Designing an antibody Fv against a GNAT family N-acetyltransferase

The target is a GNAT family N-acetyltransferase from Erysipelothrix: MKLERVVYPMIRHATLEDLNILLDLDNDIEYSEMENIIKLERVLVYENEDKLIGWLRYNMFWDHIPFLNKLYILKPYRNKGIGLELMNYWETELRAMGHYLAMTSSLAEESAQHFYRKLEYQDAGSFVLPGENLEIIFVKQLGQV

The starting Fv, with heavy and light chains each numbered sequentially: VH: QVQLVQSGAEVKKPGSSVKVSCKASGYTLRTYRLHWVRQAPGQGLEWIGYILALSDFEEYNQKFKDKATITADESTNTAYMELSSLRSEDTAVYYCARGPPAFGYWGQGTLVTVSS VL: DIQMTQSPSTLSASVGDRVTITCSASSSVFRLHWYQQKPGKAPKLLIYTASKLASGVPARFSGSGSGTEFTLTISSLQPDDFATYYCHQDSEDSDTFGQGTKVEVK

Co-folded model of the target and the binder:
């Protein structure tokens, strides 16, 4: 029995049964790496009445700090609080696992930075990869519930 | 075995519409995006859009947003693309396609000819 | 939309030649794919995600590159390889193809 299902009935961990649909939809990850992080339980899916609506995936910065790599909501379901639900679920799980930090990043020209700032993520630096624009690194302290 | 079988060639007059079908077998259409791609005579490939029946969602190339309508009938495991207000420049072979990986599975193509 | 530009548009080659086709993207692309198409046939997937060989594709085909620059290589051209080749990027909002490269008999 999983207590998280009672609190967030539309959010669950992906399983290998989700691999092909997630690889079809998510074009920012290597095929083998998606399989790896599903096995590590680092992929969350949002479903409503068996409709796939969005997903969140993360990995570990410096092998121990959760780093959000993708939060994606299909276009017709955006601006309905679903991204916030996924982030809340994720952060709650991270706290339960004993993590006190969460990280992510966003390109400086993307509107996603405003979403993370509203969720109390704060600037922690930046980098520029060759041929790309400035990437802002965000961090949030996962204290107190 | 995954197969995509499309409806036969169509000859249409300008101003009319056409509906091309793509019947899937070997898998359940609902759980994968089903894409449409066109190729005008002697030209390259153009992506039109897709349907994801699982999420009740369609995405279109902006060029085709007012031209194409993509639907699916889950009971027959068949996707459709309707082209409206046909013009001679809509003459092309229309393919349906599916991944993953990429577009690993293609229909045989449906030639739509628009002429007076 | 991410624009994909292939070079060259047409390439004349002989059996046994090493053939190189390039694809340039207007902005960074992670998943870049290559297809082969023969007249009257649907495209056939050769390479996905820049370098991964699709099932049943001969080992003489290879892909490389990242970011905005990608290459398809045929190490030793065979008679079956005279065809048109397309690169393809996918993204959350759109898919785009290069204009094609026709590989023809010299």
């Amino acid at each position: 029995m999983k207590l998280e299902r009672v609190v967030y009935p539309m959010i669950r961990h992906a399983t290998l049964e989700d691999l092909n649909i997630l690889l079809d939809l998510d074009n920012d990850i290597e095929y083998s790496e998606m399989e790896n992080i599903i096995k590590l339980e680092r992929v969350l899916v949002y479903e409503n009445e068996d409709k796939l609506i969005g997903w969140l995936r993360y990995n570990m910065f410096w092998d121990h700090i959760p780093f959000l790599n993708k939060l994606y909501i299909l276009k017709p379901y955006r601006n309905k609080g679903i991204g916030l639900e996924l982030m809340n679920y994720w952060e709650t799980e991270l706290r339960a696992m004993g993590h006190y930090l969460a990280m992510t990043s966003s390109l400086a020209e993307e509107s996603a930075q405003h979403f993370y700032r509203k969720l109390e993520y704060q600037d922690a630096g930046s980098f520029v990869l060759p041929g790309e624009n400035l990437e802002i690194i965000f961090v949030k302290q996962l204290g107190q519930v | 075995q995954v197969q995509l079988v499309q409806s036969g060639a169509e000859v249409k007059k300008p101003g009319s519409s056409v509906k091309v079908s793509c019947k899937a077998s070997g898998y359940t259409l609902r759980t994968y995006r089903l894409h449409w791609v066109r190729q005008a005579p002697g030209q390259g490939l153009e992506w039109i859009g897709y349907i994801l029946a699982l999420s009740d969602f369609e995405e279109y190339n902006q060029k085709f947003k007012d031209k194409a309508t993509i639907t699916a009938d889950e009971s027959t495991n068949t996707a459709y693309m309707e082209l409206s207000s046909l013009r001679s420049e809509d003459t092309a072979v229309y393919y349906c396609a599916r991944g993953p990986p990429a577009f690993g599975y293609w229909g045989q193509g449906t030639l739509v000819t628009v002429s007076s | 939309d991410i624009q994909m530009t292939q070079s060259p548009s047409t390439l004349s080659a002989s059996v046994g030649d090493r053939v190189t086709i390039t694809c340039s993207a207007s902005s960074s692309v992670f998943r870049l794919h290559w297809y082969q198409q023969k007249p009257g046939k649907a495209p056939k997937l050769l390479i996905y995600t820049a370098s991964k060989l699709a099932s049943g594709v001969p080992a003489r085909f290879s892909g490389s590159g990242s970011g905005t620059e990608f290459t398809l290589t045929i190490s030793s051209l065979q008679p079956d390889d005279f065809a048109t080749y397309y690169c393809h990027q996918d993204s959350e909002d759109s898919d785009t193809f290069g204009q094609g490269t026709k590989v023809e008999v010299k």

Every structure and effect described here is computed rather than measured.

Does the design with heavy S55K, heavy F57Y and light R31H show enhanced affinity over the starting template?

Prediction: No, greatly diminished. In the template, heavy S55 hydrogen-bonds to target L52 and Y77, heavy F57 rests on target K75 and P76, and light R31 bonds to the target backbone at L23, D26 and I29. The new design cannot be placed reliably, so its contacts offer no explanation.

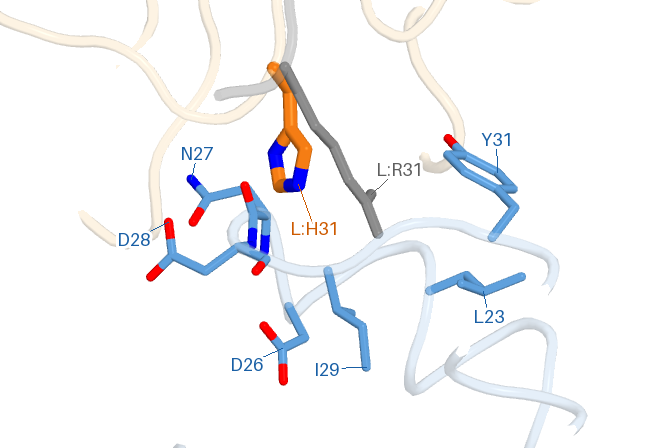
Light R31H is overlaid on the template's pose, old side chain gray and new orange, with target L23, D26, N27, D28, I29 and Y31 in blue. Here and below, any dashes link polar atoms that lie close in one sampled model; the text follows the consensus of the predictions, so the two can differ.

Can you say whether heavy S55A with light D90N raises binding?

Prediction: It does. Heavy A55 loses the hydroxyl bond to target L52 but keeps its backbone bond to Y77, while light N90 only grazes target N27. Shedding a negative charge near an acidic target loop may outweigh the lost bonds. Both swaps enter the template.

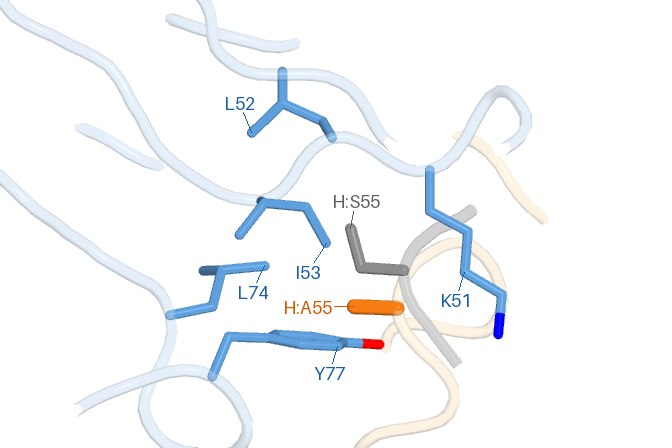
Heavy S55A is shown with target K51, L52, I53, L74 and Y77.

How does binding shift, if at all, with heavy Y32F, heavy E59D and light R31F?

Prediction: It shifts sharply downward. No dependable bound arrangement emerges. Phenylalanine cannot reproduce light R31's hydrogen bonds, and a shorter heavy D59 might miss target K75, but neither cause is isolated.

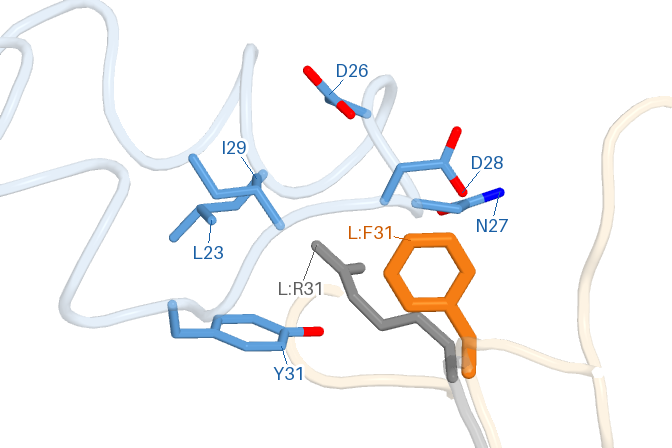
Light R31F is overlaid on the template's pose beside target L23, D26, N27, I29 and Y31.

Do heavy L54K, F57V and A102G enhance affinity over the template?

Prediction: Yes, it is enhanced. Where heavy L54 simply leans on target K51, lysine forms salt bridges with target E47 and D50 and bonds to the neighbouring backbone. That charge match plausibly helps, though the swaps come together. Heavy V57 trades target K75 for L74, and heavy G102 loses a backbone bond to target Y31. All three are kept.

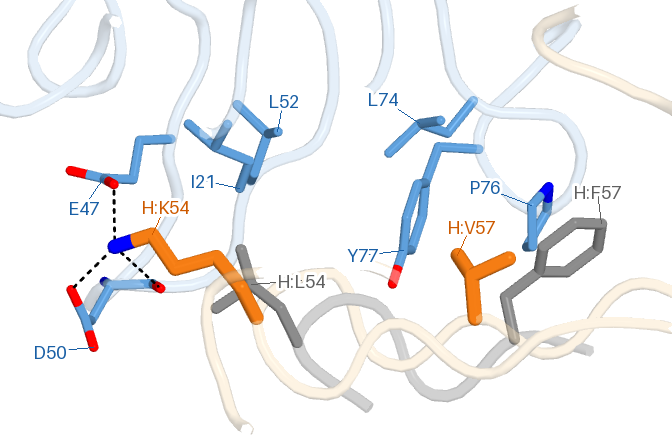
Heavy L54K and F57V appear with target I21, E47, D50, L52, L74 and P76.

Can you say whether light S91G, D93E and D95S raise binding?

Prediction: They do. Light D93 lies against target K75, whereas the longer glutamate reaches target Y72 for a hydrogen bond and R78 for a salt bridge, a likely source of the gain. Light G91 gives up a bond to target N27, and light position 95 has no lasting contact either way. This becomes the template.

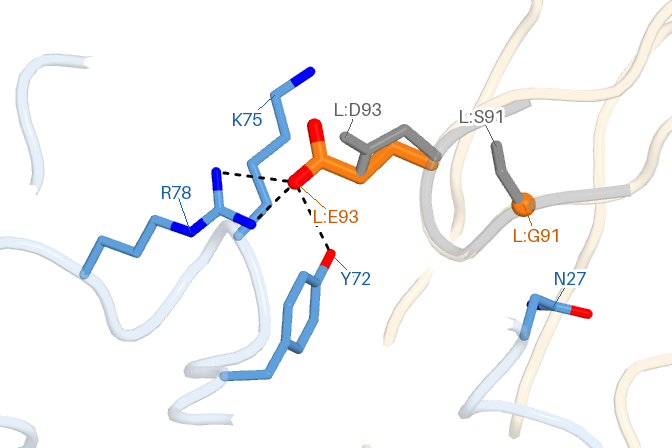
Light D93E and S91G appear with target N27, Y72, K75 and R78.

Which way, if any, does binding shift with heavy L29F, heavy Y32M and light R31K?

Prediction: It shifts upward. Heavy M32 lies against target N20 and D24, replacing tyrosine's hydrogen bond to N20. Light K31 still bonds to the backbone of target D26 and I29, though bonds to L23 and Y31 go. Heavy position 29 stays off the interface. The contacts do not clearly explain the gain, and all three swaps carry forward.

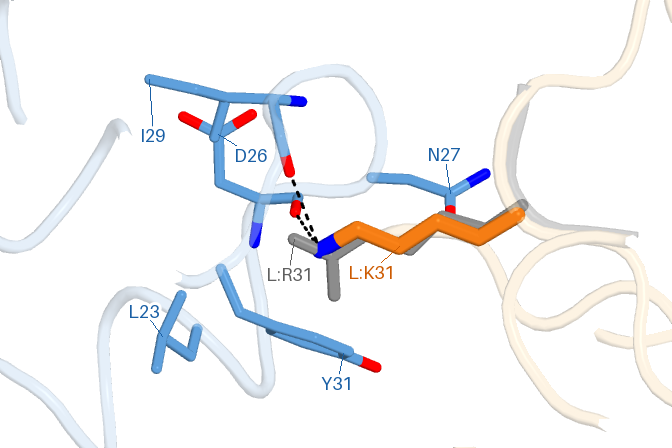
Light R31K is shown with target L23, D26, N27, I29 and Y31.

Does the design with heavy G99N, light K31R and light T49N show enhanced affinity?

Prediction: No, greatly diminished. Heavy N99 hydrogen-bonds to target D24, which glycine only brushes, while heavy M32 loses its contact there. Light R31 matches lysine's contacts, and light position 49 remains peripheral. Crowding around target D24 is possible, but the size of the drop is unexplained.

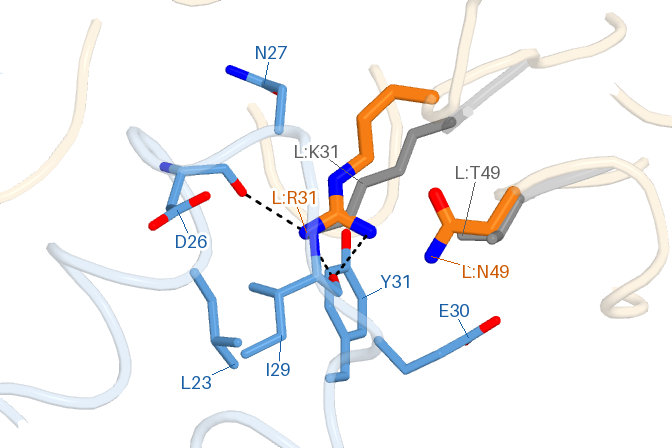
Light K31R and T49N appear with target D26, N27, I29, E30 and Y31.

Would you say heavy A55P with light N90T raises binding?

Prediction: It doesn't; it lowers it considerably. Proline has no backbone amide hydrogen, and heavy position 55 loses its bond to target Y77. Heavy L52 also leaves target I21 and L25, suggesting a displaced loop. A new bond from light T90 to target N27 apparently cannot compensate.

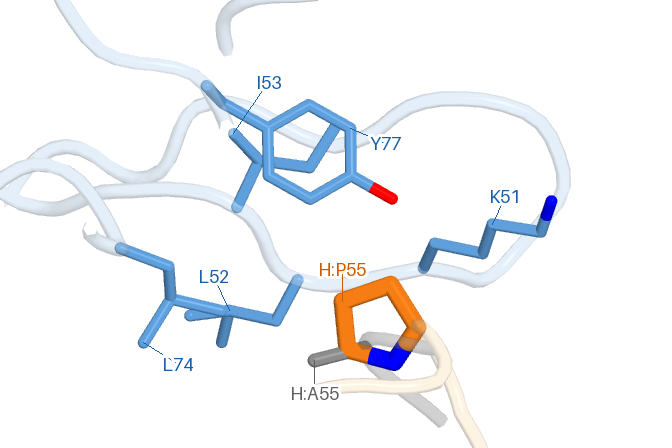
Heavy A55P is shown with target K51, L52, I53, L74 and Y77.

Can you tell how binding shifts, if at all, with heavy E59T, heavy G99A and light K52R?

Prediction: It shifts downward. Light R52 preserves the salt bridge to target E30, and heavy A99, like glycine, hardly meets target D24. The likeliest cost is the short, neutral heavy T59, which forfeits the salt bridge to target K75.

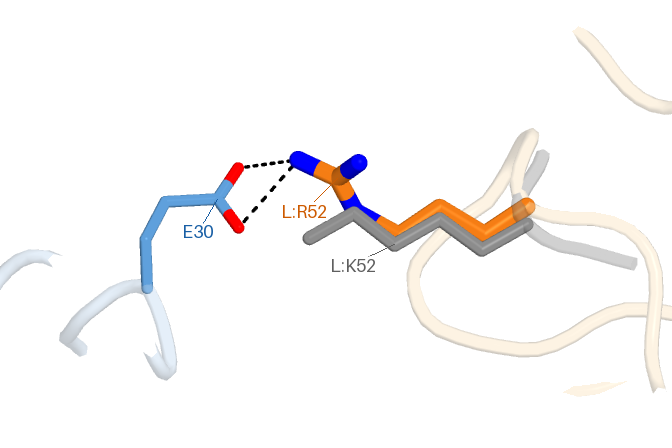
Light K52R is shown with target E30.

Is affinity enhanced by heavy R33Q with light K31R?

Prediction: No, diminished. Heavy Q33 keeps its backbone bond to target D24 but loses arginine's salt bridge there and its contact with target L25. Light R31 again mirrors lysine, so suspicion falls mainly on the heavy swap.

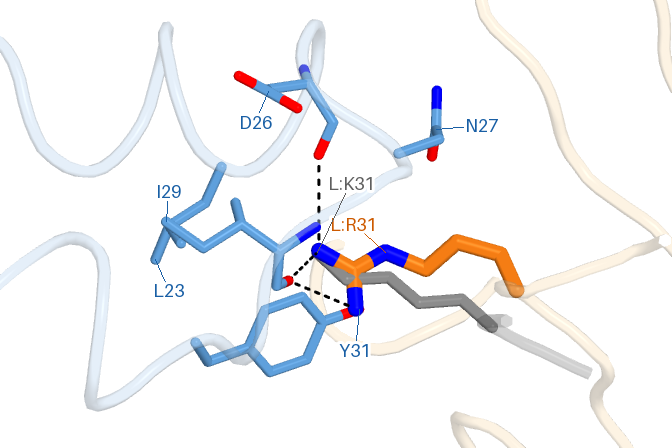
Light K31R is shown with target L23, D26, N27, I29 and Y31.

Can you say whether heavy K54D, light S28T and light N90D raise binding?

Prediction: They don't; they lower it steeply. Heavy D54 loses lysine's salt bridges and backbone bonds, and target E47 and D50 probably repel it. Light T28 retains the bond to target E132. Light D90 still just skims target N27, although its restored charge may also hurt.

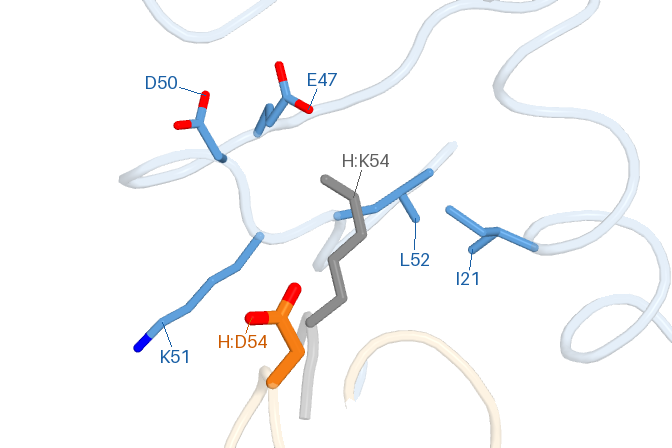
Heavy K54D is shown with target I21, E47, D50, K51 and L52.

How does binding shift, if at all, with heavy T31N, heavy A55S and light S51N?

Prediction: It doesn't shift appreciably. Heavy S55 regains its bond to the backbone of target L52 while heavy K54 loses its own, perhaps an even exchange. The other swapped positions have little or no contact before or after. The template stands.

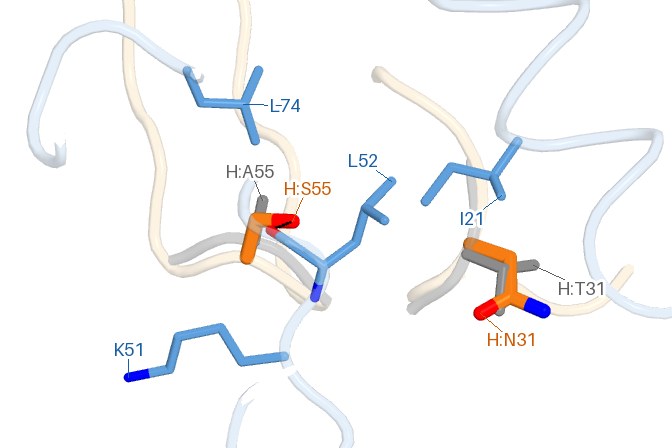
Heavy A55S and T31N appear with target I21, K51, L52 and L74.

Do heavy V57G and P100F enhance affinity over the template?

Prediction: No, it is diminished. Glycine has no side chain to cover target L74 and P76. Heavy F100 still meets target L23 and D24, but target Y31 loses contact with this position, heavy P101, light K31 and light Y48. Either loss could account for the decline.

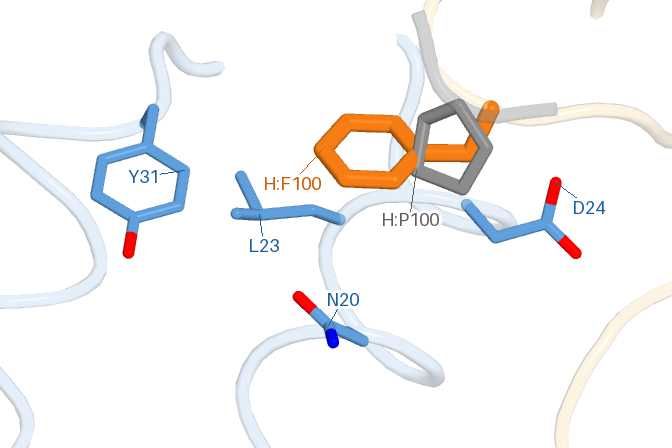
Heavy P100F is shown with target N20, L23, D24 and Y31.

Would you say heavy R33K, light E92W and light E93V raise binding?

Prediction: They don't; they lower it. Light W92 spreads across the target from L25 to D28 and onto W55, and removes an acid near D26 and D28. Yet salt bridges vanish between heavy 33 and target D24, light 92 and target K70, and light 93 and target R78. Broader contact seemingly cannot replace that charge pairing.

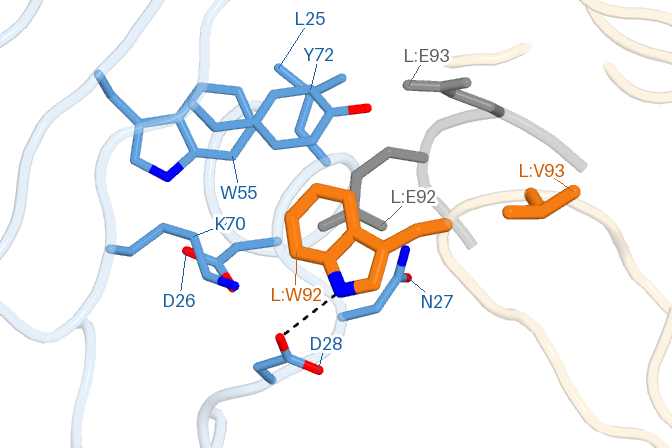
Light E92W and E93V appear with target L25, D26, N27, D28, W55, K70 and Y72.

The best design is the sixth, carrying heavy L29F, Y32M, L54K, S55A, F57V and A102G with light R31K, D90N, S91G, D93E and D95S. Its interface is modelled with confidence, and it is predicted to bind far better than the start.

Its sequence is: VH: QVQLVQSGAEVKKPGSSVKVSCKASGYTFRTMRLHWVRQAPGQGLEWIGYILAKADVEEYNQKFKDKATITADESTNTAYMELSSLRSEDTAVYYCARGPPGFGYWGQGTLVTVSS VL: DIQMTQSPSTLSASVGDRVTITCSASSSVFKLHWYQQKPGKAPKLLIYTASKLASGVPARFSGSGSGTEFTLTISSLQPDDFATYYCHQNGEESSTFGQGTKVEVK

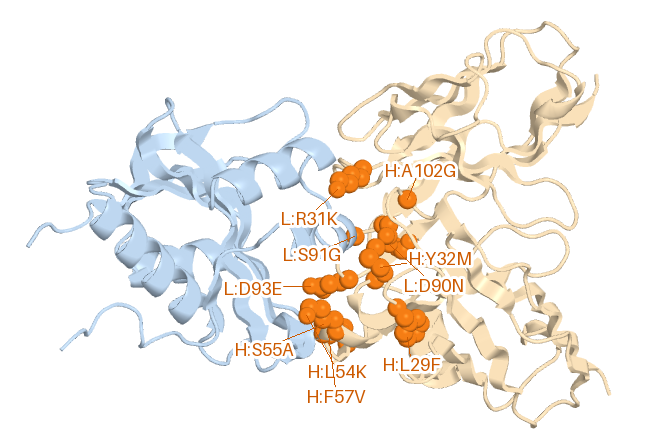
The whole final complex shows the target in pale blue, the binder in pale orange and side chains changed from the start as orange spheres.

What, then, does this target want? The predictions favor matched charges: lysine at heavy 54 for target E47 and D50, arginine at heavy 33 for target D24, and glutamates at heavy 59 and light 93 for target K75 and R78. They also favor a long, positive hydrogen-bond donor at light 31 against the target backbone at D26 and I29, alanine or serine at heavy 55, a hydrophobic side chain at heavy 57, and proline at heavy 100 beside target Y31.

Because the swaps come in groups, each preference is an inference. With that caution, the predictions favor avoiding rings at light 31, proline or lysine at heavy 55, an acid at heavy 54, added bulk at heavy 99 and 100, and hydrophobic contact bought at the price of salt bridges.